Mutating a minibinder against a DUF6036 domain-containing protein

The starting design was a 73-residue minibinder that laid a strand and one face of a helix against its target, a DUF6036 domain-containing protein from Planctomycetota. All structures and effects on binding described here came from computation and have not been tested by experiment.

Target sequence: MNSLEAIRAVIIELEKQDIEYLLVGAFACNLYAVPRSTNDADFVVTLPQPDIVKFTKSLGDDFKLDPQMMMEIFTGSVRHVLCYSPTDFEIELFQATQDPHHLEQWQRKVKASIAEIDCKAWVPTAEDVVIQKLRWARRKDLDDVVNLLVVSGDKLDWSYIDDWATKHETTQQLKQLRLEAGV

Starting binder sequence: EISITIERTDDPFGPDGRFVVLNLDDDDESGTGTLTAVVGNVRITLNFEEDDEDAFDLFLDLVRALLREIRKR

Predicted starting complex, target first:
Amino acid sequence: MNSLEAIRAVIIELEKQDIEYLLVGAFACNLYAVPRSTNDADFVVTLPQPDIVKFTKSLGDDFKLDPQMMMEIFTGSVRHVLCYSPTDFEIELFQATQDPHHLEQWQRKVKASIAEIDCKAWVPTAEDVVIQKLRWARRKDLDDVVNLLVVSGDKLDWSYIDDWATKHETTQQLKQLRLEAGV
Amino acid sequence: EISITIERTDDPFGPDGRFVVLNLDDDDESGTGTLTAVVGNVRITLNFEEDDEDAFDLFLDLVRALLREIRKR
């Protein structure tokens, strides 16, 4: 089983166990932008820490849970890392939180076909991808936003994005990226 | 039983700008564990017994509370 098949296996198991999730990060962004390569897969899941251990075991012996945990500073979401041992591919699972934007993107999520992994998955909308990447603000995230704006900018709900950018204090950054993208 | 220590530190394991590292060190033989995080220059340590089902959630809430206080400044 290769790394893309490992991602599909995670999605199948999440759905089998009726666990709510979002596929986020590069795989989600690639739906709305020019696709780029990525070395990991990122999920938001509704599993607390003890259930993450059980979930990892249900995937089989090729998946190993990294005991090191990290907490994302803006939302307090705990990140767990699964390693798919045959390829050392990392699957990152972020706990769902009560962060107001996280709650909003759950309400707005869509089921989309993800060509790279040949399956359907729940993903955020293009607008929510932009909003979240503006919060992260790594150079890669900002480049992803410009790319998304170039490809999808004429289809975005800008009043929705601007409202969240105000709440998150990312409006100046968004303005700069819009100029870069020509939208 | 849960014991909590909060102390100043100049330990280099503080936040790297986006994540706080959460360390869990448990001992199956003694039935106890220790949760540690460093946020800025503050170390939080929570010692717990394995049968204390709320220890992890309490620890997360403490770290989240400290993060909120630091962000207000």
């Amino acid at each position: 089983m290769n790394s893309l098949e490992a991602i599909r296996a995670v999605i199948i198991e999440l759905e089998k166990q009726d666990i709510e999730y979002l596929l986020v990060g590069a795989f989600a962004c690639n739906l709305y932008a020019v696709p780029r390569s990525t070395n990991d897969a990122d999920f938001v899941v509704t599993l607390p820490q003890p259930d993450i251990v059980k979930f990892t075991k249900s995937l089989g012996d090729d998946f190993k849970l990294d005991p090191q945990m990290m907490m994302e500073i803006f939302t307090g979401s705990v990140r767990h890392v699964l390693c798919y041992s045959p390829t050392d591919f990392e699957i990152e699972l972020f706990q769902a939180t009560q962060d107001p934007h996280h709650l909003e993107q759950w309400q707005r999520k869509v089921k989309a076909s993800i060509a790279e992994i040949d399956c359907k998955a729940w993903v955020p909308t293009a607008e929510d991808v932009v909003i979240q990447k503006l919060r992260w603000a790594r150079r890669k995230d900002l480049d992803d936003v410009v790319n998304l704006l170039v490809v999808s900018g004429d289809k975005l709900d800008w009043s929705y994005i601007d409202d969240w950018a105000t709440k998150h204090e990312t409006t100046q950054q968004l303005k700069q990226l819009r100029l870069e993208a020509g939208v | 039983e849960i014991s909590i220590t909060i102390e100043r530190t100049d330990d280099p394991f503080g936040p790297d700008g986006r994540f706080v590292v959460l360390n869990l060190d448990d001992d199956d033989e003694s039935g106890t564990g220790t949760l540690t995080a460093v946020v800025g220059n503050v170390r939080i340590t929570l010692n717990f017994e394995e049968d204390d089902e709320d220890a992890f959630d309490l620890f997360l809430d403490l770290v989240r509370a400290l993060l909120r206080e630091i962000r207000k400044r």

Binder residues R18, V20 and L22 formed backbone hydrogen bonds with target I73, M71 and M69, respectively, pairing the chains like neighboring strands of a sheet. Binder F19 lay against target M70, E72, R79, F94 and W136. From the binder's helix, L60, V63, R64 and L67 gathered around target M71, while F56 met target Q49 and M69, and R71 met target F74. Every mutation below was made in the binder and judged against the current lead, initially this design.

The first mutant was L22M/N23W/R64A. L22 had rested against target M69, M70, M71 and V78, N23 had hydrogen-bonded to target Q68, and R64 had touched target M71 and G76. The predicted outcome for engagement of the target was a loss. The mutant could not be placed on the target with confidence, and with three contacting residues changed together, none could be singled out.

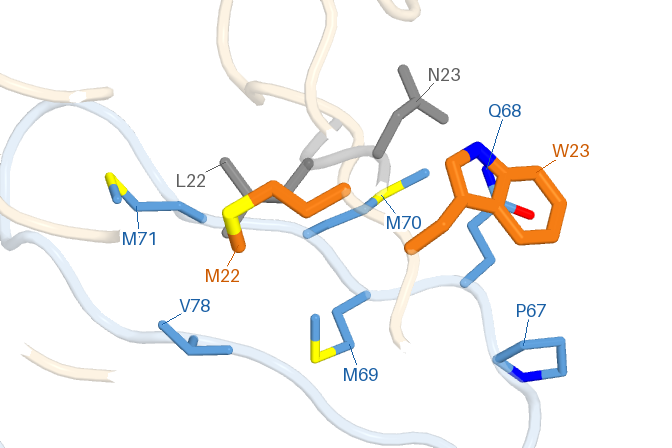
L22M and N23W near target Q68, M69, M70, M71 and V78, with old side chains in gray, new ones in orange and target residues in blue. Only one of the repeated predictions is pictured each time, with dashes for its possible hydrogen bonds; the text follows the consensus of the predictions, so the two can differ.

R18G/F19W/V21T altered the pairing strand and the loop before it. R18 had contacted target I73 and W136, F19 had covered the patch around target F94, and V21 had leaned on target Q68. Modeling suggested that the binder lost affinity. Again no reliable pose emerged, so there were no new contacts to explain why.

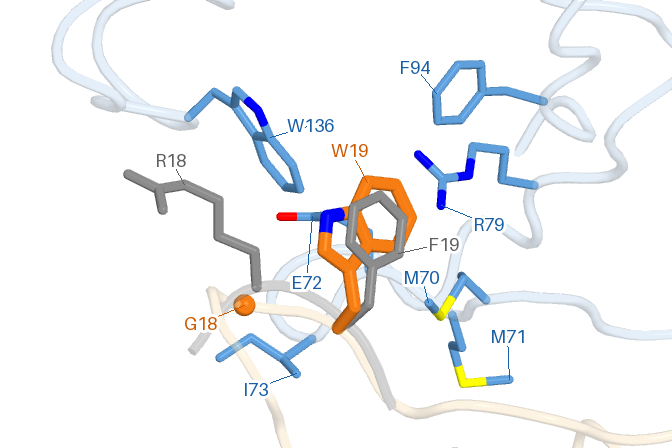
F19W and R18G near target M70, E72, I73, R79, F94 and W136.

R64A was then tried alone. The arginine had lain against target M71 and G76 and hydrogen-bonded to the backbone of G76. With alanine in its place, predicted affinity fell, and the binding mode became uncertain. Alanine has neither the reach to cover a neighboring methionine nor a side-chain hydrogen-bond donor, so this mutation may have been enough to account for the first mutant's loss.

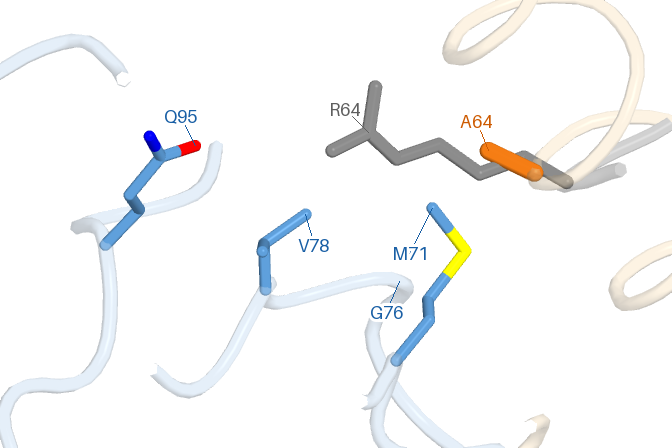
R64A near target M71, G76 and V78.

F19W was also tried alone, enlarging the ring that touched target M70, E72, R79, F94 and W136. This mutant's computed affinity stayed about level with the current lead, and the starting design was kept. Tryptophan picked up target M71 but gave up W136, apparently an even trade.

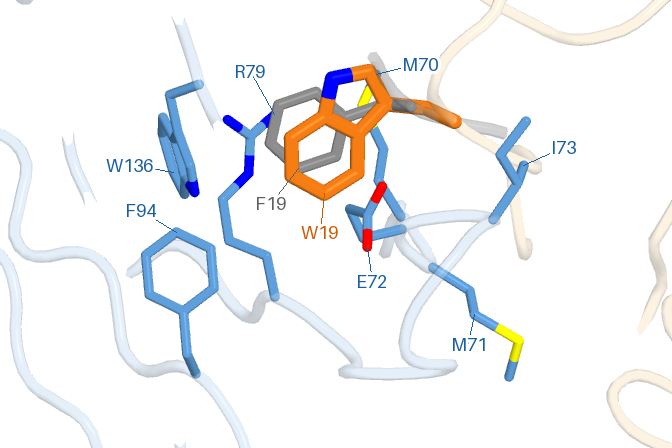
F19W near target M70, M71, E72, R79, F94 and W136.

Next came P15L/L35F/R64Y/L67V. P15, in a loop, and L35, in a strand, had made no steady contact with the target. In the helix, R64 had touched target M71 and G76, and L67 had touched target M71 and I73. With these mutations the binder was predicted to bind more tightly, and it became the current lead.

Y64 lay against target M71, T75 and G76 and hydrogen-bonded to the backbone of F74. V67 retained only target I73, which binder R71 now also reached. L15 grazed target I73, and F35 grazed target M69. Tyrosine plausibly suited this site by offering both a broad nonpolar face and a hydrogen-bond donor, although its contribution was not isolated.

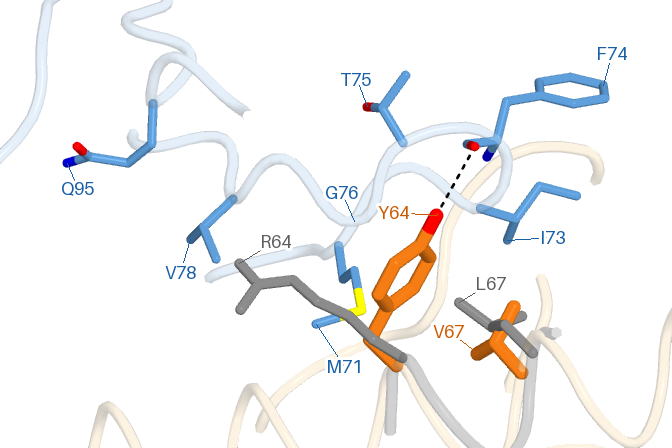
R64Y and L67V near target M71, I73, F74, T75 and G76.

F19W was repeated in this new background, where F19 still touched target M70, E72, R79, F94 and W136. The predicted outcome was essentially no change, and the mutation was not kept. Tryptophan held all those neighbors and added target M71, a reminder that more contact need not mean a better design.

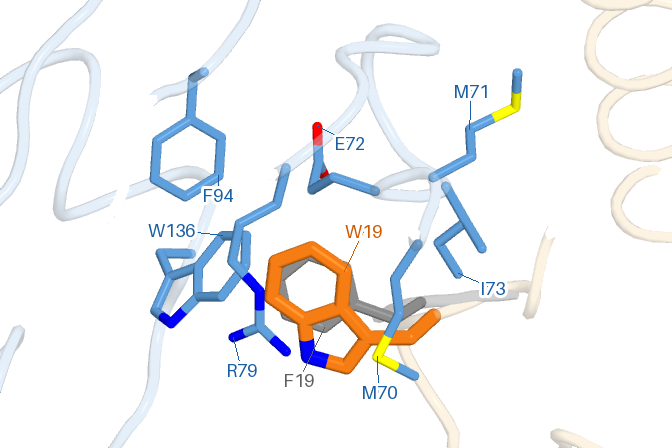
F19W near target M70, M71, E72, R79, F94 and W136.

F19R/N23S/Y64M/V67L changed both strand and helix. F19 had occupied its usual patch, N23 had bonded to target Q68, Y64 had contacted target M71 and the F74 to G76 stretch, and V67 had touched target I73. Modeling suggested that affinity declined.

R19 kept only target M70, and M64 only target M71. S23 brushed target P67 to M69, and L67 stayed on target I73. Elsewhere, contacts shifted both ways: binder L24 gained a backbone bond to target P67, for example, while binder L60 lost target M71. Removing both aromatic rings was a likely cause, particularly as it put a positive charge near target R79, but the mutations were not separated.

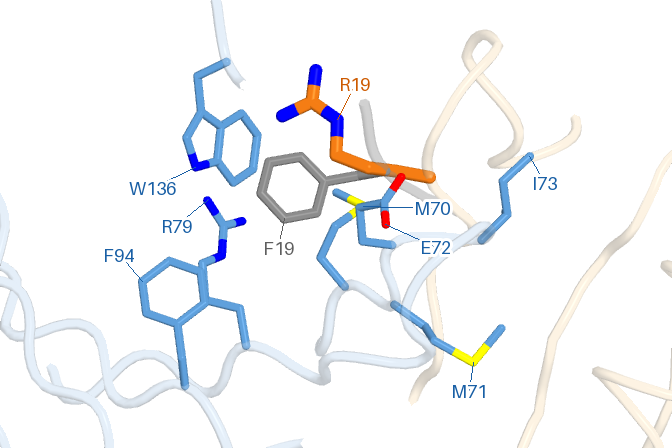
F19R near target M70, E72, R79, F94 and W136.

E50Q removed a negative charge from a loop residue with no steady target contact. Predicted affinity held roughly constant, and the current lead was retained. Glutamine made no steady contact either, consistent with a position outside the interface.

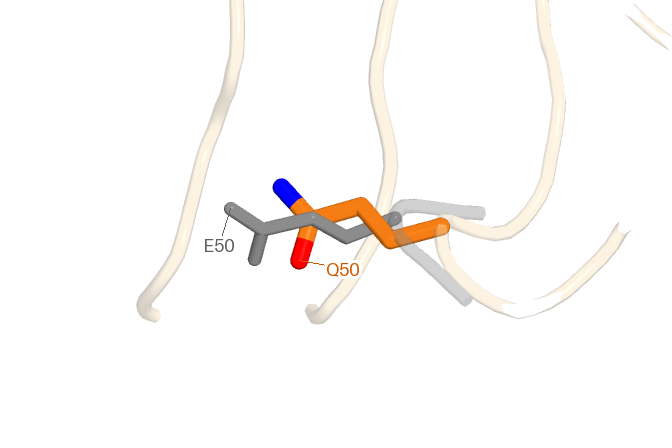
E50Q, with no target residue close enough to be drawn.

V20A shortened a residue in the pairing strand whose backbone hydrogen-bonded to target M71. The mutant's modeled affinity sank far below that of the current lead, and no dependable pose was found. Alanine can make the same backbone bond, so the contacts alone did not explain this. Valine's branched side chain favors strand geometry and may have held the backbone in position.

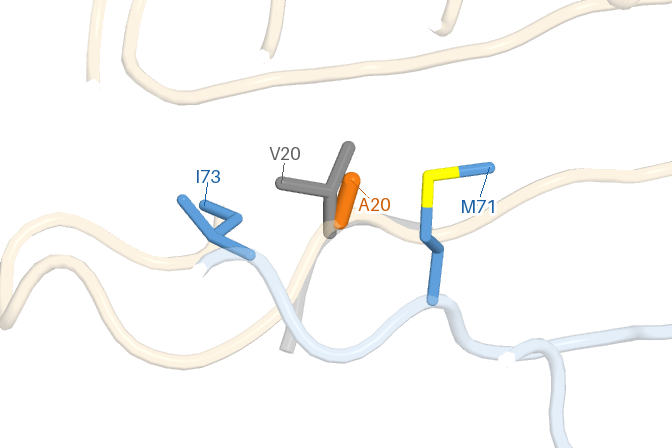
V20A near target M71 and I73.

V20S put a small polar residue at the same position, opposite target M71. The binder was predicted to bind far more loosely, and its placement was again unresolved. Like alanine, serine lacks valine's branching and nonpolar bulk, and its hydroxyl apparently offered no compensation.

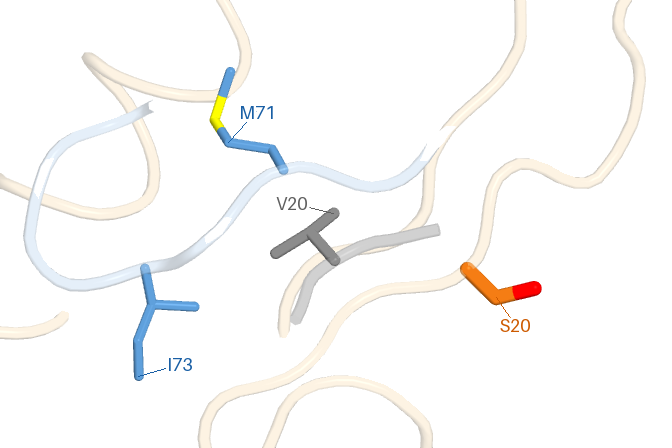
V20S, laid onto the earlier design's pose, near target M71 and I73.

In R18G/F19W/L24K, the outgoing R18 had shared a backbone bond with target I73 and rested on target F74 and W136. F19 had covered its patch, and strand residue L24 had lacked steady contact. The predicted outcome was an improvement, making this mutant the current lead.

G18 kept the backbone bond to target I73, W19 again added target M71, and K24 lightly touched target Q49 and M69. Binder L15 also settled against target I73. Since F19W alone had been neutral, the gain more likely came from R18G, L24K or both. Glycine may have let the loop bend more comfortably around the target.

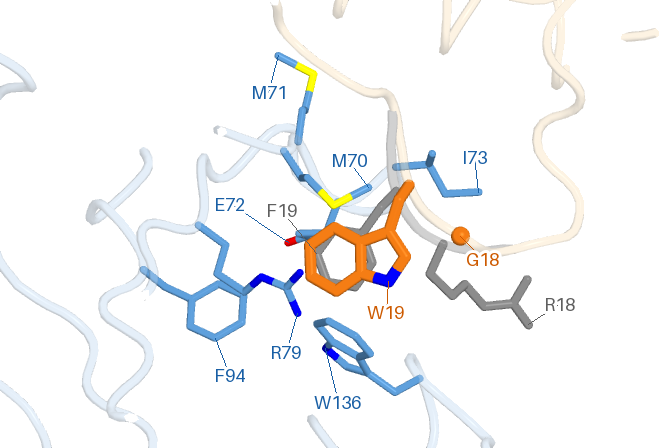
F19W and R18G near target M70, M71, E72, I73, F94 and W136.

L15M/V21P/L22M/R71K followed. L15 had touched target I73, and V21 had skimmed target Q68 to M70. L22 had made backbone bonds to target Q68 and M69 while resting on M69, M70, M71 and V78. Binder R71 had lain on target I73 and F74 and bonded to the I73 backbone. Modeling suggested a large loss of affinity.

M15 kept target I73 and P21 pressed on target Q68 and M70, but M22 lost both the Q68 bond and the M70 contact. K71 lost its hydrogen bond and only skirted the target. New contacts from binder N23 and F35 did not make up the difference. Proline, which lacks a backbone NH and fits poorly within strands, was one suspect, and the shift from arginine to lysine was another.

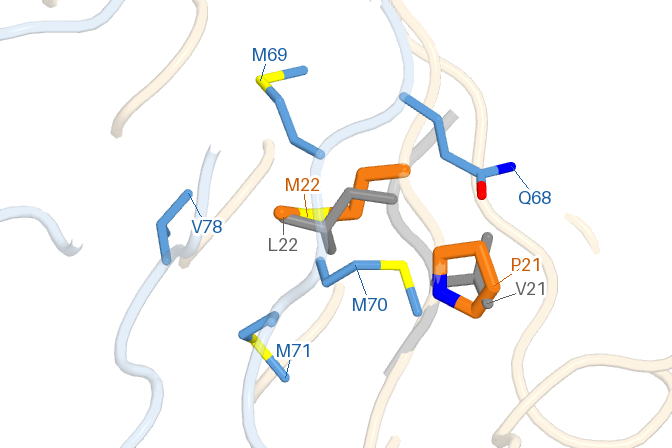
L22M and V21P near target Q68, M69, M70, M71 and V78.

V21T exchanged a methyl group for a hydroxyl in a residue that only lightly touched target Q68, M69 and M70. With this mutation, computed affinity dropped. T21 rested on target Q68, which did little to explain the result. Since the two side chains are similar in shape, valine's nonpolar character probably mattered. V21T may likewise have contributed to the earlier loss with R18G/F19W/V21T.

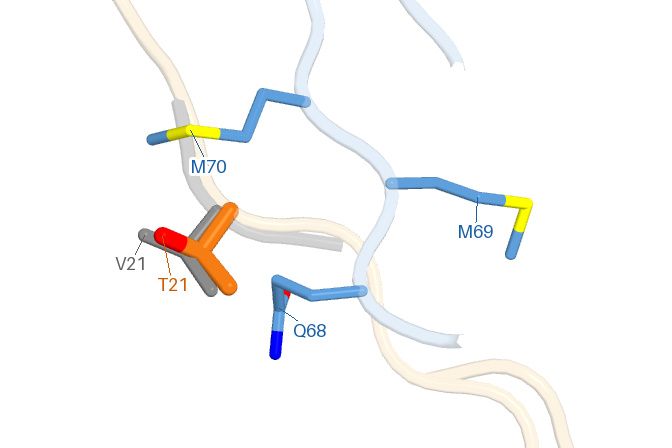
V21T near target Q68, M69 and M70.

D16R reversed the charge of a loop residue that had no steady target contact. The mutant's predicted affinity fell below that of the current lead. R16 also stayed clear of the target, so contacts gave no explanation, though an effect on loop shape or longer-range electrostatics was possible.

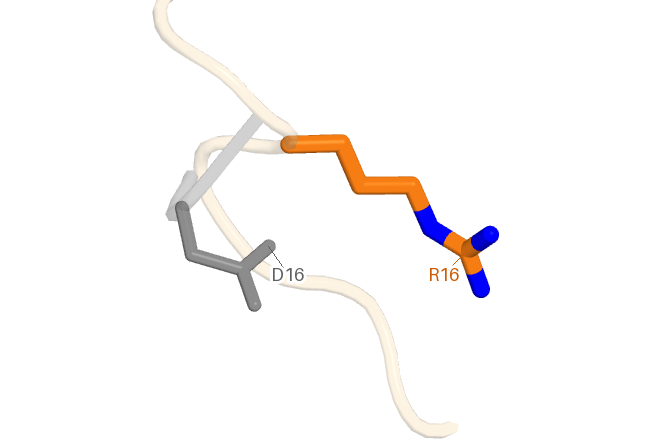
D16R, with no target residue near enough to be shown.

V20N placed an amide side chain on the residue paired with target M71. The binder was expected to bind much more weakly, and no trustworthy pose was obtained. Asparagine is close to valine in size but is polar and a poor strand former. Together with the alanine and serine results, this pointed to a need for a nonpolar, strand-favoring residue.

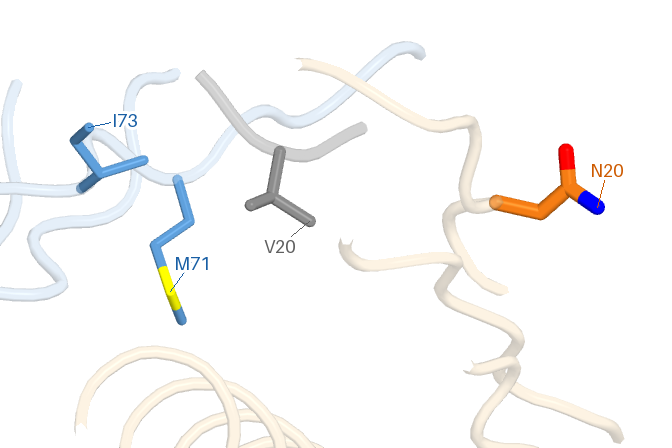
V20N, laid onto the earlier design's pose, near target M71 and I73.

V21T/L60E/I70A combined a strand mutation with two in the helix. V21 had skimmed target Q68 to M70, L60 had rested on target M71 and V78, and binder I70 had made no steady target contact. The predicted outcome was a large loss.

T21 again met target Q68, E60 kept only target V78, and A70 stayed out of contact. Binder L22 lost its bond to target Q68 and its contact with M70. The drop exceeded that for V21T alone, plausibly because glutamate brought a charge into a nonpolar cluster, though I70A could also have weakened the binder's fold.

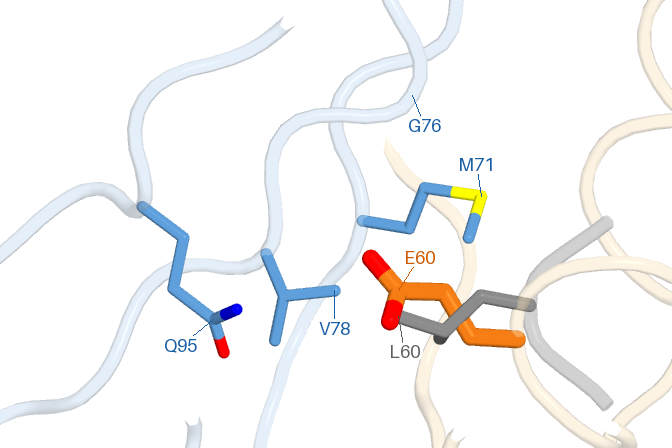
L60E near target M71, G76 and V78.

W19F restored the original ring where tryptophan had touched target M70, M71, E72, R79, F94 and W136. Modeling suggested that the binder gained affinity, and this mutant became the current lead. F19 kept all those neighbors except M71, so the contacts did not account for the gain. The rings had been about equivalent in earlier backgrounds, and the smaller one perhaps fitted better once G18 and K24 were present.

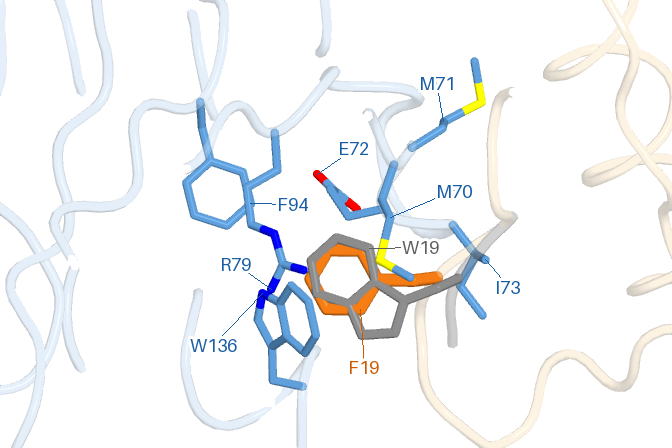
W19F near target M70, M71, E72, R79, F94 and W136.

This design, carrying P15L/R18G/L24K/L35F/R64Y/L67V relative to the start, was the best overall. It was predicted to bind far better than the starting design, and its interface was modeled with confidence.

Final binder sequence: EISITIERTDDPFGLDGGFVVLNKDDDDESGTGTFTAVVGNVRITLNFEEDDEDAFDLFLDLVYALVREIRKR

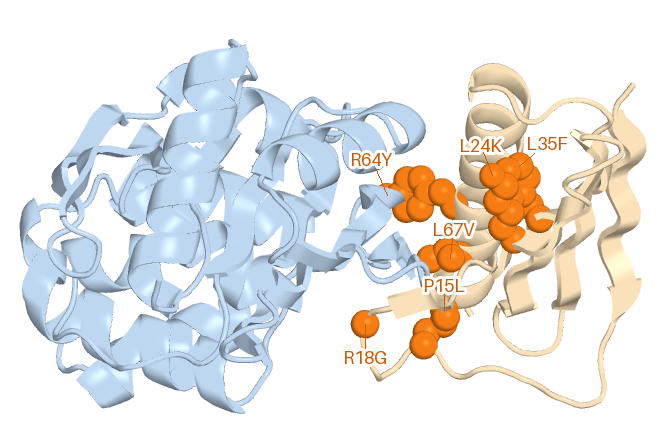
The whole final complex, with the target in pale blue, the binder in pale orange and side chains that differ from the start as orange spheres.

For this target, the predictions favored a binder that paired its backbone with target M69, M71 and I73 through positions 22, 20 and 18. They favored valine at 20 and 21 and an aromatic ring at 19, preferably phenylalanine, against the target patch around M70, F94 and W136. The best design surrounded target M71 with L22, L60, V63 and Y64, and set F56 against target Q49 and M69. It met the target's I73 to T75 loop with nonpolar L15 and V67, and with Y64 and R71, which could both rest on the loop and donate hydrogen bonds to its backbone. Glycine at 18 and lysine at 24 were favored as part of a group.

The predictions argued most strongly against small or polar residues at binder position 20, and also against threonine at 21, alanine at 64 and arginine at 16. With less certainty, because these were tried only in combinations, they disfavored charge at 19 or 60, proline at 21, methionine at 22 or 64, and lysine at 71.